Scientist: The starting design is a nanobody against a ThiS family protein from Syntrophus.

Target sequence: MSIKLLLVDRLSHLTKGKTMFEVSGKTLGECLNALVNRAPGLKQTLFDKSGSQLQDNILVMVNKKDAGAEGLEKTLTDEDVIYVAMMSQH

Starting nanobody: EVQLVESGGGLVQPGGSLRLSCAASGGTSSSYIRGWFRQAPGKEREFVAAIDLRNGATAYADSVKGRFTISADNSKNTAYLQMNSLKPEDTAVYYCAKGVQGGAGDWGQGTLVTVSS

Folding the sequences together gives this model.
Amino acid sequence: MSIKLLLVDRLSHLTKGKTMFEVSGKTLGECLNALVNRAPGLKQTLFDKSGSQLQDNILVMVNKKDAGAEGLEKTLTDEDVIYVAMMSQH
Amino acid sequence: EVQLVESGGGLVQPGGSLRLSCAASGGTSSSYIRGWFRQAPGKEREFVAAIDLRNGATAYADSVKGRFTISADNSKNTAYLQMNSLKPEDTAVYYCAKGVQGGAGDWGQGTLVTVSS
Repeated sequence: MSIKLLLVDRLSHLTKGKTMFEVSGKTLGECLNALVNRAPGLKQTLFDKSGSQLQDNILVMVNKKDAGAEGLEKTLTDEDVIYVAMMSQH
Repeated sequence: EVQLVESGGGLVQPGGSLRLSCAASGGTSSSYIRGWFRQAPGKEREFVAAIDLRNGATAYADSVKGRFTISADNSKNTAYLQMNSLKPEDTAVYYCAKGVQGGAGDWGQGTLVTVSS
């Protein structure tokens, strides 16, 4: 199962301008790990030193209107699109 | 669960401005992220902007930086998208969404923005 993942805002600068990835996973966390495996330069930007939590300024959204609070354990389907952005104040 | 309602779309000339609203009602939400997406005819839905209601942090798609501003009024449970210097390529149905590290639910009807002379 392949899920589209889009890097938005300044994150695409860390992937030499590549904005779209197709990743495998049953959960959001698995998809983000697959992204990092393909683009290792993103690891320290997206995850804390432990590798188990996202950095506080990283936004992840799925293309559903109301996601609830499932976080990284959220299950996904191949109709879902993941958006990853680095938030900034100003 | 909270309901999000988009409003403020309309017809404007190129170079014009509109402000979209995303009002929240009917409950509490575990998500402090509000986002805007848009879908133009024949194109895939794309991210436009997001704001974290807790600290005001924002993110924007490259195509709208410098022209669009997302903001929020927590006392009214409403997020806004101020769209300036509108171009014909901004024509789309605009959707607001909640997001945390898990994304949003099914899309609603949205609000139509048409930029045409």

Numbering runs sequentially along each chain, without an antibody scheme. How does the binder sit?

Colleague: All structures and binding effects here are predictions, not experimental findings. The binder's F37 and F47, in the framework, and I33, in CDR1, cover target V8, L59, M61 and Y83. CDR2 lies along target M87 to Q89, and binder E44 and K65 form salt bridges with target K4 and D9. Each change is compared with the best design so far, the reference.

Scientist: The first round changes A to I at position 59, in CDR2, where alanine rests against target M87. True or false: predicted binding weakens.

Colleague: True, and by a lot. No reliable pose emerges. The branched side chain may be too bulky for that spot.

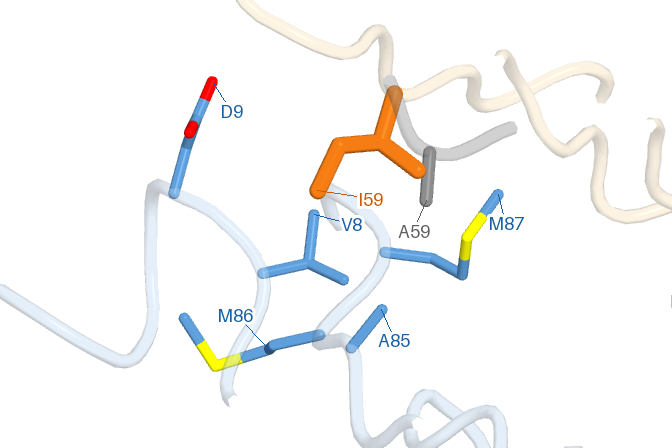
A to I at position 59 near target V8, D9 and M87, with the old side chain gray, the new one orange and the target blue. Dashes in these pictures mark polar contacts in a single prediction; some don't hold up in repeat predictions, and the text doesn't count them.

Scientist: Next come N to D at position 55 and T to P at position 58, in CDR2. N55 hydrogen-bonds with target Q89 through a backbone atom, and T58 pairs backbones with target S88. What would you expect?

Colleague: Probably far weaker binding, with no dependable pose. Proline lacks a backbone NH and could disrupt the pairing, but neither change is tested alone.

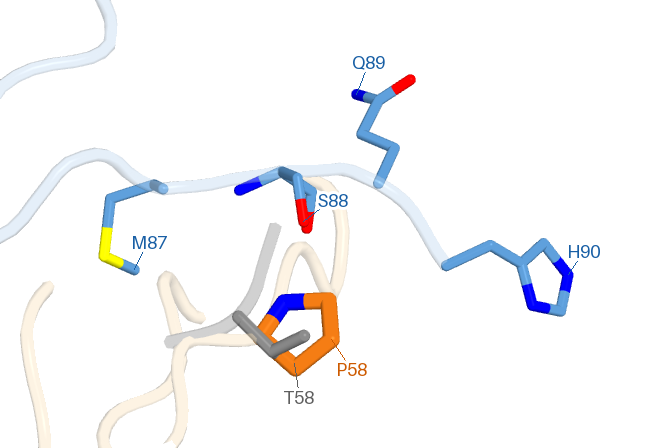
T to P at position 58 near target M87 to H90, with the variant laid onto the earlier pose.

Scientist: Take A to H at position 104, in CDR3, where alanine lies against target D66. Does it bind less well than the reference?

Colleague: Yes, the prediction is weaker. Histidine meets target G68 instead, and binder K65 comes near the like-charged target R10. The ring may be too large for the loop to sit as before.

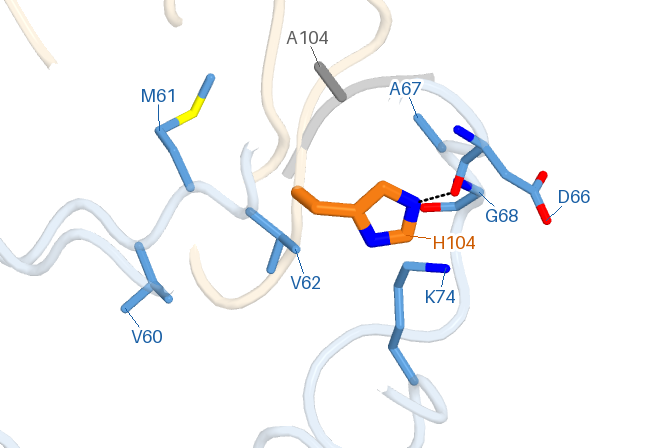
A to H at position 104 near target D66 to G68, with the old binder laid onto the new pose.

Scientist: Now S to E at position 30, a CDR1 serine with no lasting target contact. True or false: modelled binding weakens.

Colleague: True, and the pose becomes uncertain. The contacts offer no explanation.

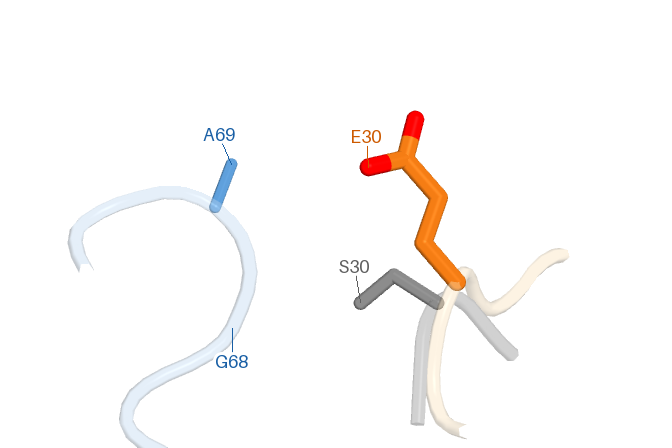
S to E at position 30 near target G68 and A69.

Scientist: What should I to V at position 51 do? This CDR2 isoleucine only grazes target M87.

Colleague: Probably nothing. Valine grazes it too, so the missing methyl group seems unimportant. Binder W107 gains a backbone hydrogen bond with target K65, but the reference stays.

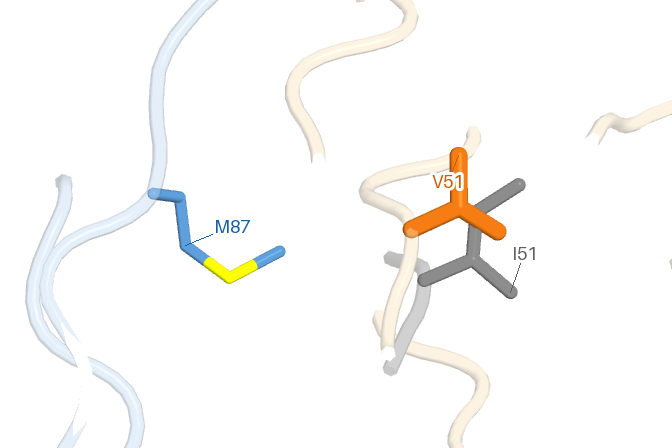
I to V at position 51 near target M87.

Scientist: With S to I at position 30, replacing that same noncontacting serine, does the variant bind less well?

Colleague: Yes, it is predicted to, again without a trustworthy pose. Since charged and hydrophobic replacements both lose, serine may help shape CDR1.

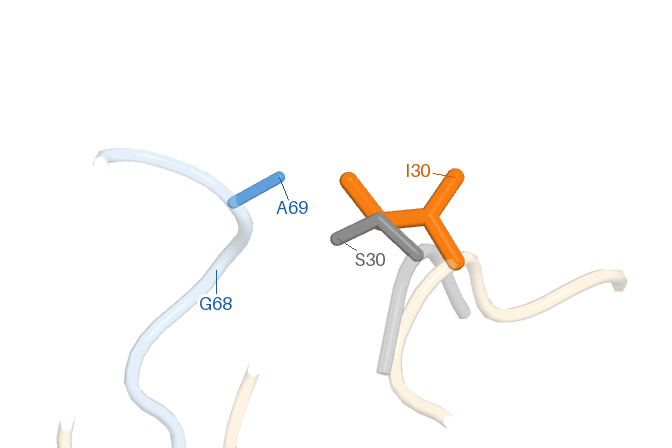
S to I at position 30 near target G68 and A69, with the variant laid onto the earlier pose.

Scientist: This round combines G to L at position 99 and Q to R at position 101, in CDR3. G99 brushes target M61, and Q101 brushes target I58 and G71. True or false: predicted binding weakens.

Colleague: False, it strengthens, and this becomes the reference. L99 and binder F47 now press on target M61. R101 lies against target D56 and hydrogen-bonds to the backbone of L54, Q55 and I58. Leucine suits a greasy methionine, and arginine can reach several carbonyls at once, though this round cannot divide the credit.

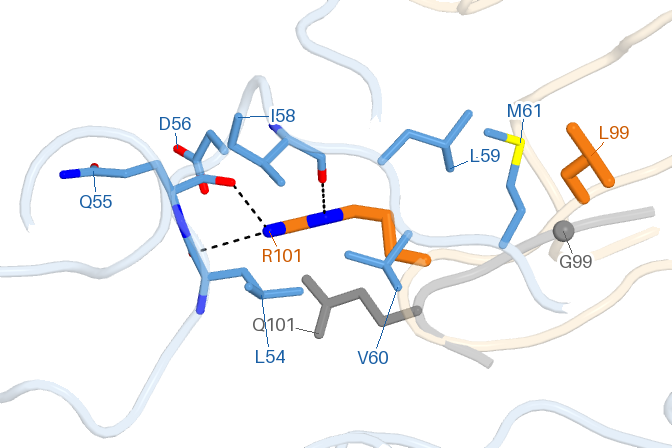
G to L at position 99 and Q to R at position 101 near target L54 to D56 and I58 to M61.

Scientist: What do you expect from V to Y at position 100? That CDR3 valine has only glancing contact with target L59, V60 and A69.

Colleague: Probably no real change in binding. Tyrosine rests on target G68, which seems to offer the ring little. Valine stays.

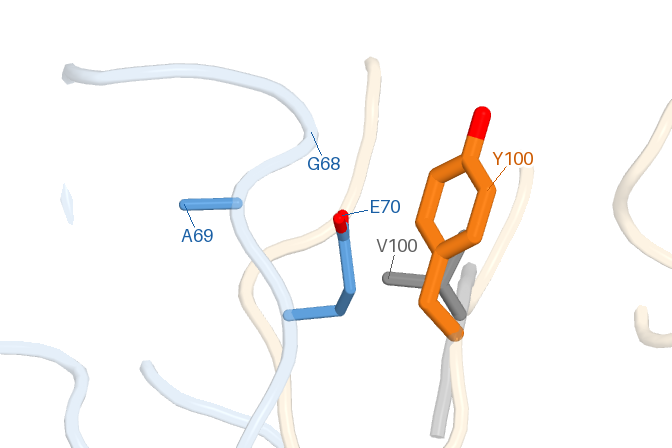
V to Y at position 100 near target G68 to E70.

Scientist: Then G to V at position 102, where the CDR3 glycine pairs backbones with target V60. Does it bind less well than the reference?

Colleague: No, it is predicted to bind better and is carried forward. V102 nestles against target L54, G71 and L72, and its backbone now pairs with G71. Replacing flexible glycine may settle the loop into this arrangement.

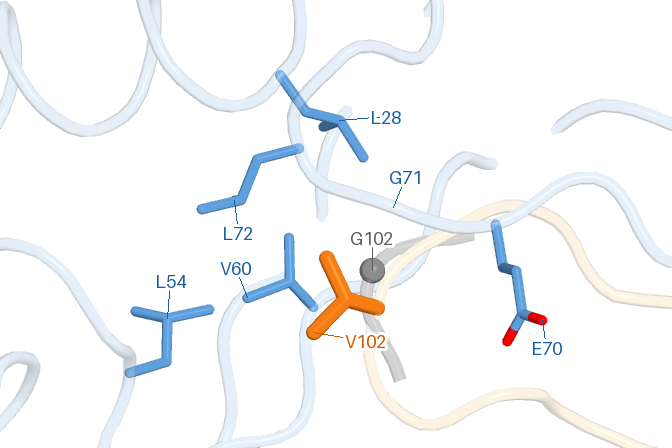
G to V at position 102 near target L54, V60, G71 and L72.

Scientist: Next is A to S at position 104. In the current reference, alanine pairs backbones with target A69 and touches K74. True or false: computed binding weakens.

Colleague: False; it barely shifts, so alanine stays. Serine hydrogen-bonds with target E70, while binder Y60 loses a backbone hydrogen bond with target D9. The exchanges may cancel.

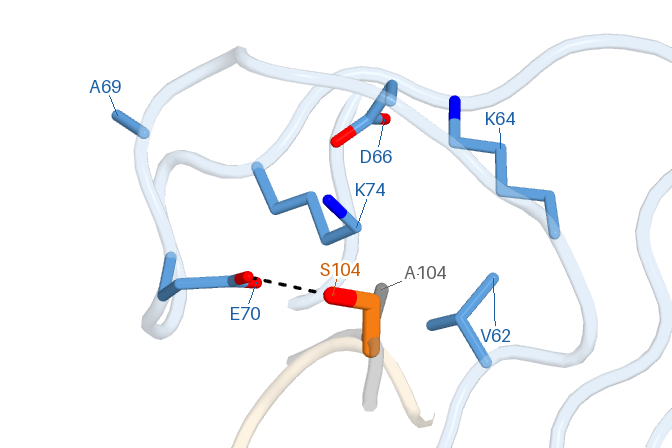
A to S at position 104 near target A69, E70 and K74.

Scientist: What would R to L at position 101 do? Arginine now bonds to the backbone of target Q55 and I58, lies against D56 and L59, and pairs backbones with V60.

Colleague: Probably weaken binding. Leucine keeps the L59 and V60 contacts, but its side chain cannot donate hydrogen bonds. Binder V100 also loses contact with target E70, and V102 its bond with G71, suggesting that arginine anchors its neighbors.

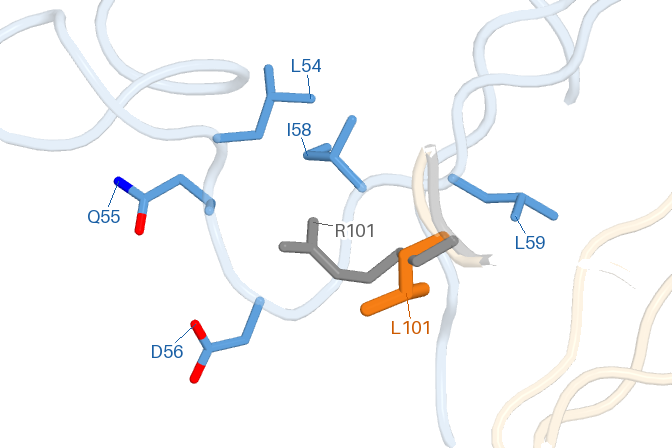
R to L at position 101 near target Q55, D56, I58 and L59.

Scientist: Consider D to N at position 52, a CDR2 aspartate that skims target M87. Does it bind less well?

Colleague: No, just as well in the prediction, and aspartate is kept. Asparagine skims M87 too, although binder A50 loses its contact there. The charge appears to matter little.

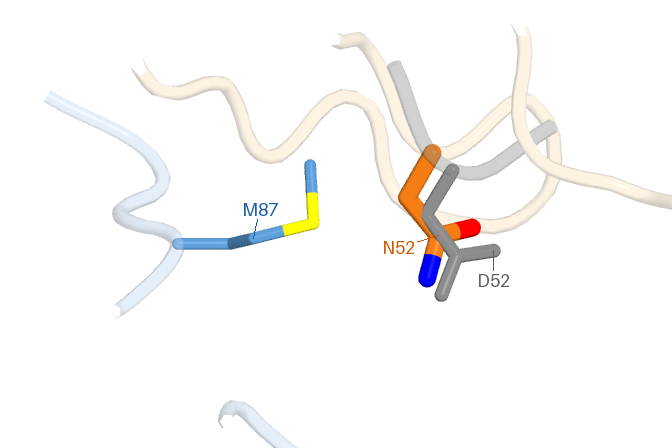
D to N at position 52 near target M87.

Scientist: Now R to V at position 101, replacing the arginine that reaches target Q55 to V60. True or false: predicted binding weakens.

Colleague: True. Valine retains only the backbone pairing with target V60, and its neighbors lose the same contacts as with leucine. The site seems to need a long hydrogen-bond donor.

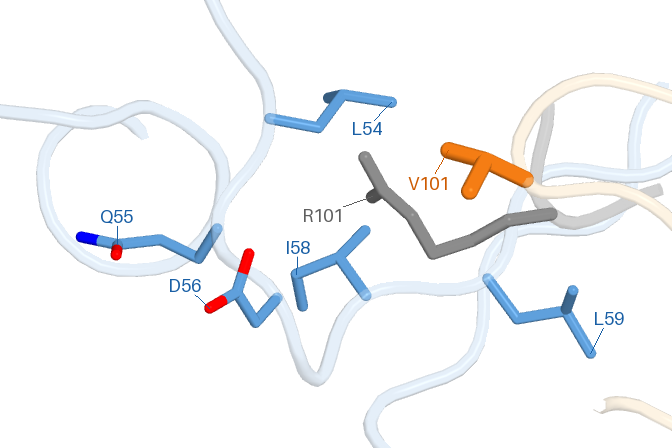
R to V at position 101 near target Q55, D56, I58 and L59.

Scientist: What do you expect from V to S at position 102? Valine touches target L54, G71 and L72 and pairs backbones with G71.

Colleague: Probably little effect, so valine remains. Serine gives up the packing but keeps the backbone bond, which may be what counts. Binder R101 may also compensate, trading its bond to target I58 for one to L54 and a salt bridge with D56. Binder W107 loses contact with target K65.

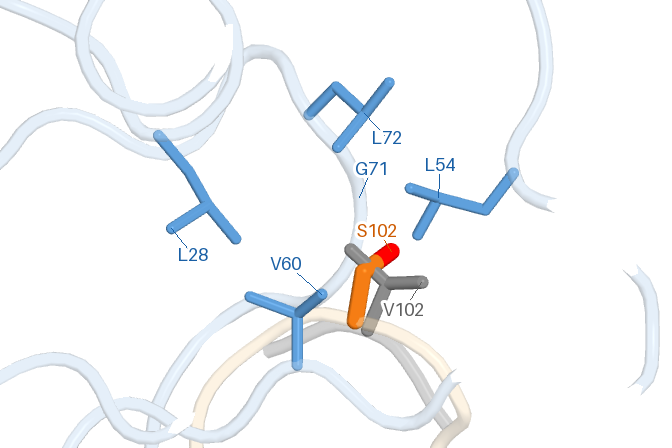
V to S at position 102 near target L54, G71 and L72.

Scientist: With A to G at position 104, replacing the alanine that meets target A69 and K74, does the variant bind less well?

Colleague: No, modelled binding improves, making this the reference. Glycine hardly touches A69, and binder G103 loses its backbone pairing with target V62, so the contacts do not explain the gain. Perhaps the loop turns more easily with glycine, which would fit the results for serine and histidine.

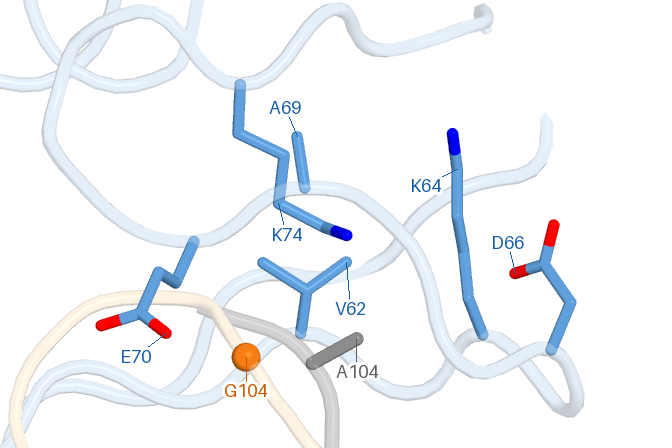
A to G at position 104 near target V62, A69 and K74.

Scientist: Next is V to E at position 100, where valine now just brushes target L59 and V60. True or false: predicted binding weakens.

Colleague: False, it strengthens, and glutamate joins the reference. It lies against target E70, where like charges should repel, so the local contact does not account for this. Elsewhere, binder R45 gains a backbone hydrogen bond with target N63 and binder K65 packs against target D9, while binder E44 loses its salt bridge with target K4. A small shift in pose may be responsible.

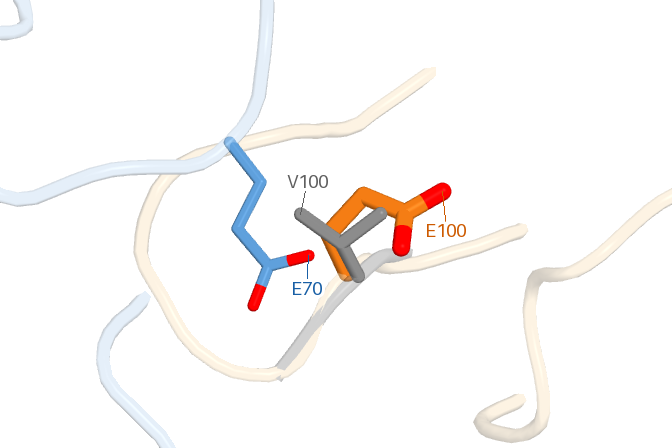
V to E at position 100 near target E70.

Scientist: And what would you expect from E to R at position 100, replacing that glutamate beside target E70?

Colleague: Probably weaker binding. Arginine forms a salt bridge with target D66, and the bridge between binder E44 and target K4 returns, but the contacts just gained by binder R45 and K65 disappear. That reversal suggests the overall pose matters more than local charge pairing.

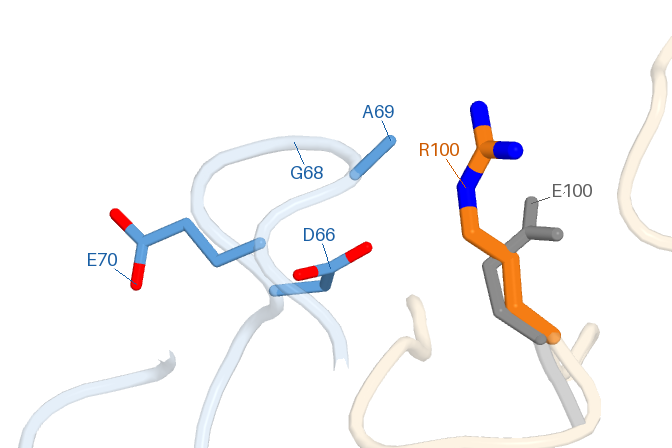
E to R at position 100 near target D66 and G68 to E70.

Scientist: Which design comes out best overall?

Colleague: The one carrying L99, E100, R101, V102 and G104, all in CDR3. It is predicted to bind far better than the start, with a confidently modelled interface.

Final nanobody: EVQLVESGGGLVQPGGSLRLSCAASGGTSSSYIRGWFRQAPGKEREFVAAIDLRNGATAYADSVKGRFTISADNSKNTAYLQMNSLKPEDTAVYYCAKLERVGGGDWGQGTLVTVSS

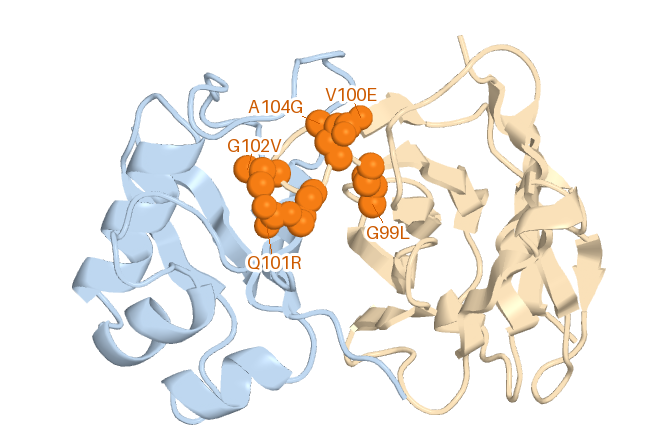
The final complex, with the target pale blue, the binder pale orange and the side chains that differ from the start as orange spheres.

Scientist: So what does this target want from a binder?

Colleague: The predictions favor hydrophobic cover over target V8, L59, M61 and Y83, supplied by binder I33, F37, F47 and L99, though leucine's own contribution is not isolated. In CDR3, they favor arginine at 101 to reach the target backbone around Q55 and I58, valine or serine at 102 to pair with target G71, and glycine at 104. Glutamate does best of the residues tried at 100, despite the acidic target E70 beside it.

They also favor keeping S30 and leaving CDR2's fit along target M87 to Q89 intact, with a small residue at 59. They disfavor hydrophobic replacements at 101, bulk at 104, arginine at 100, and D55 combined with P58. An extra salt bridge or hydrogen bond does not by itself mean stronger predicted binding.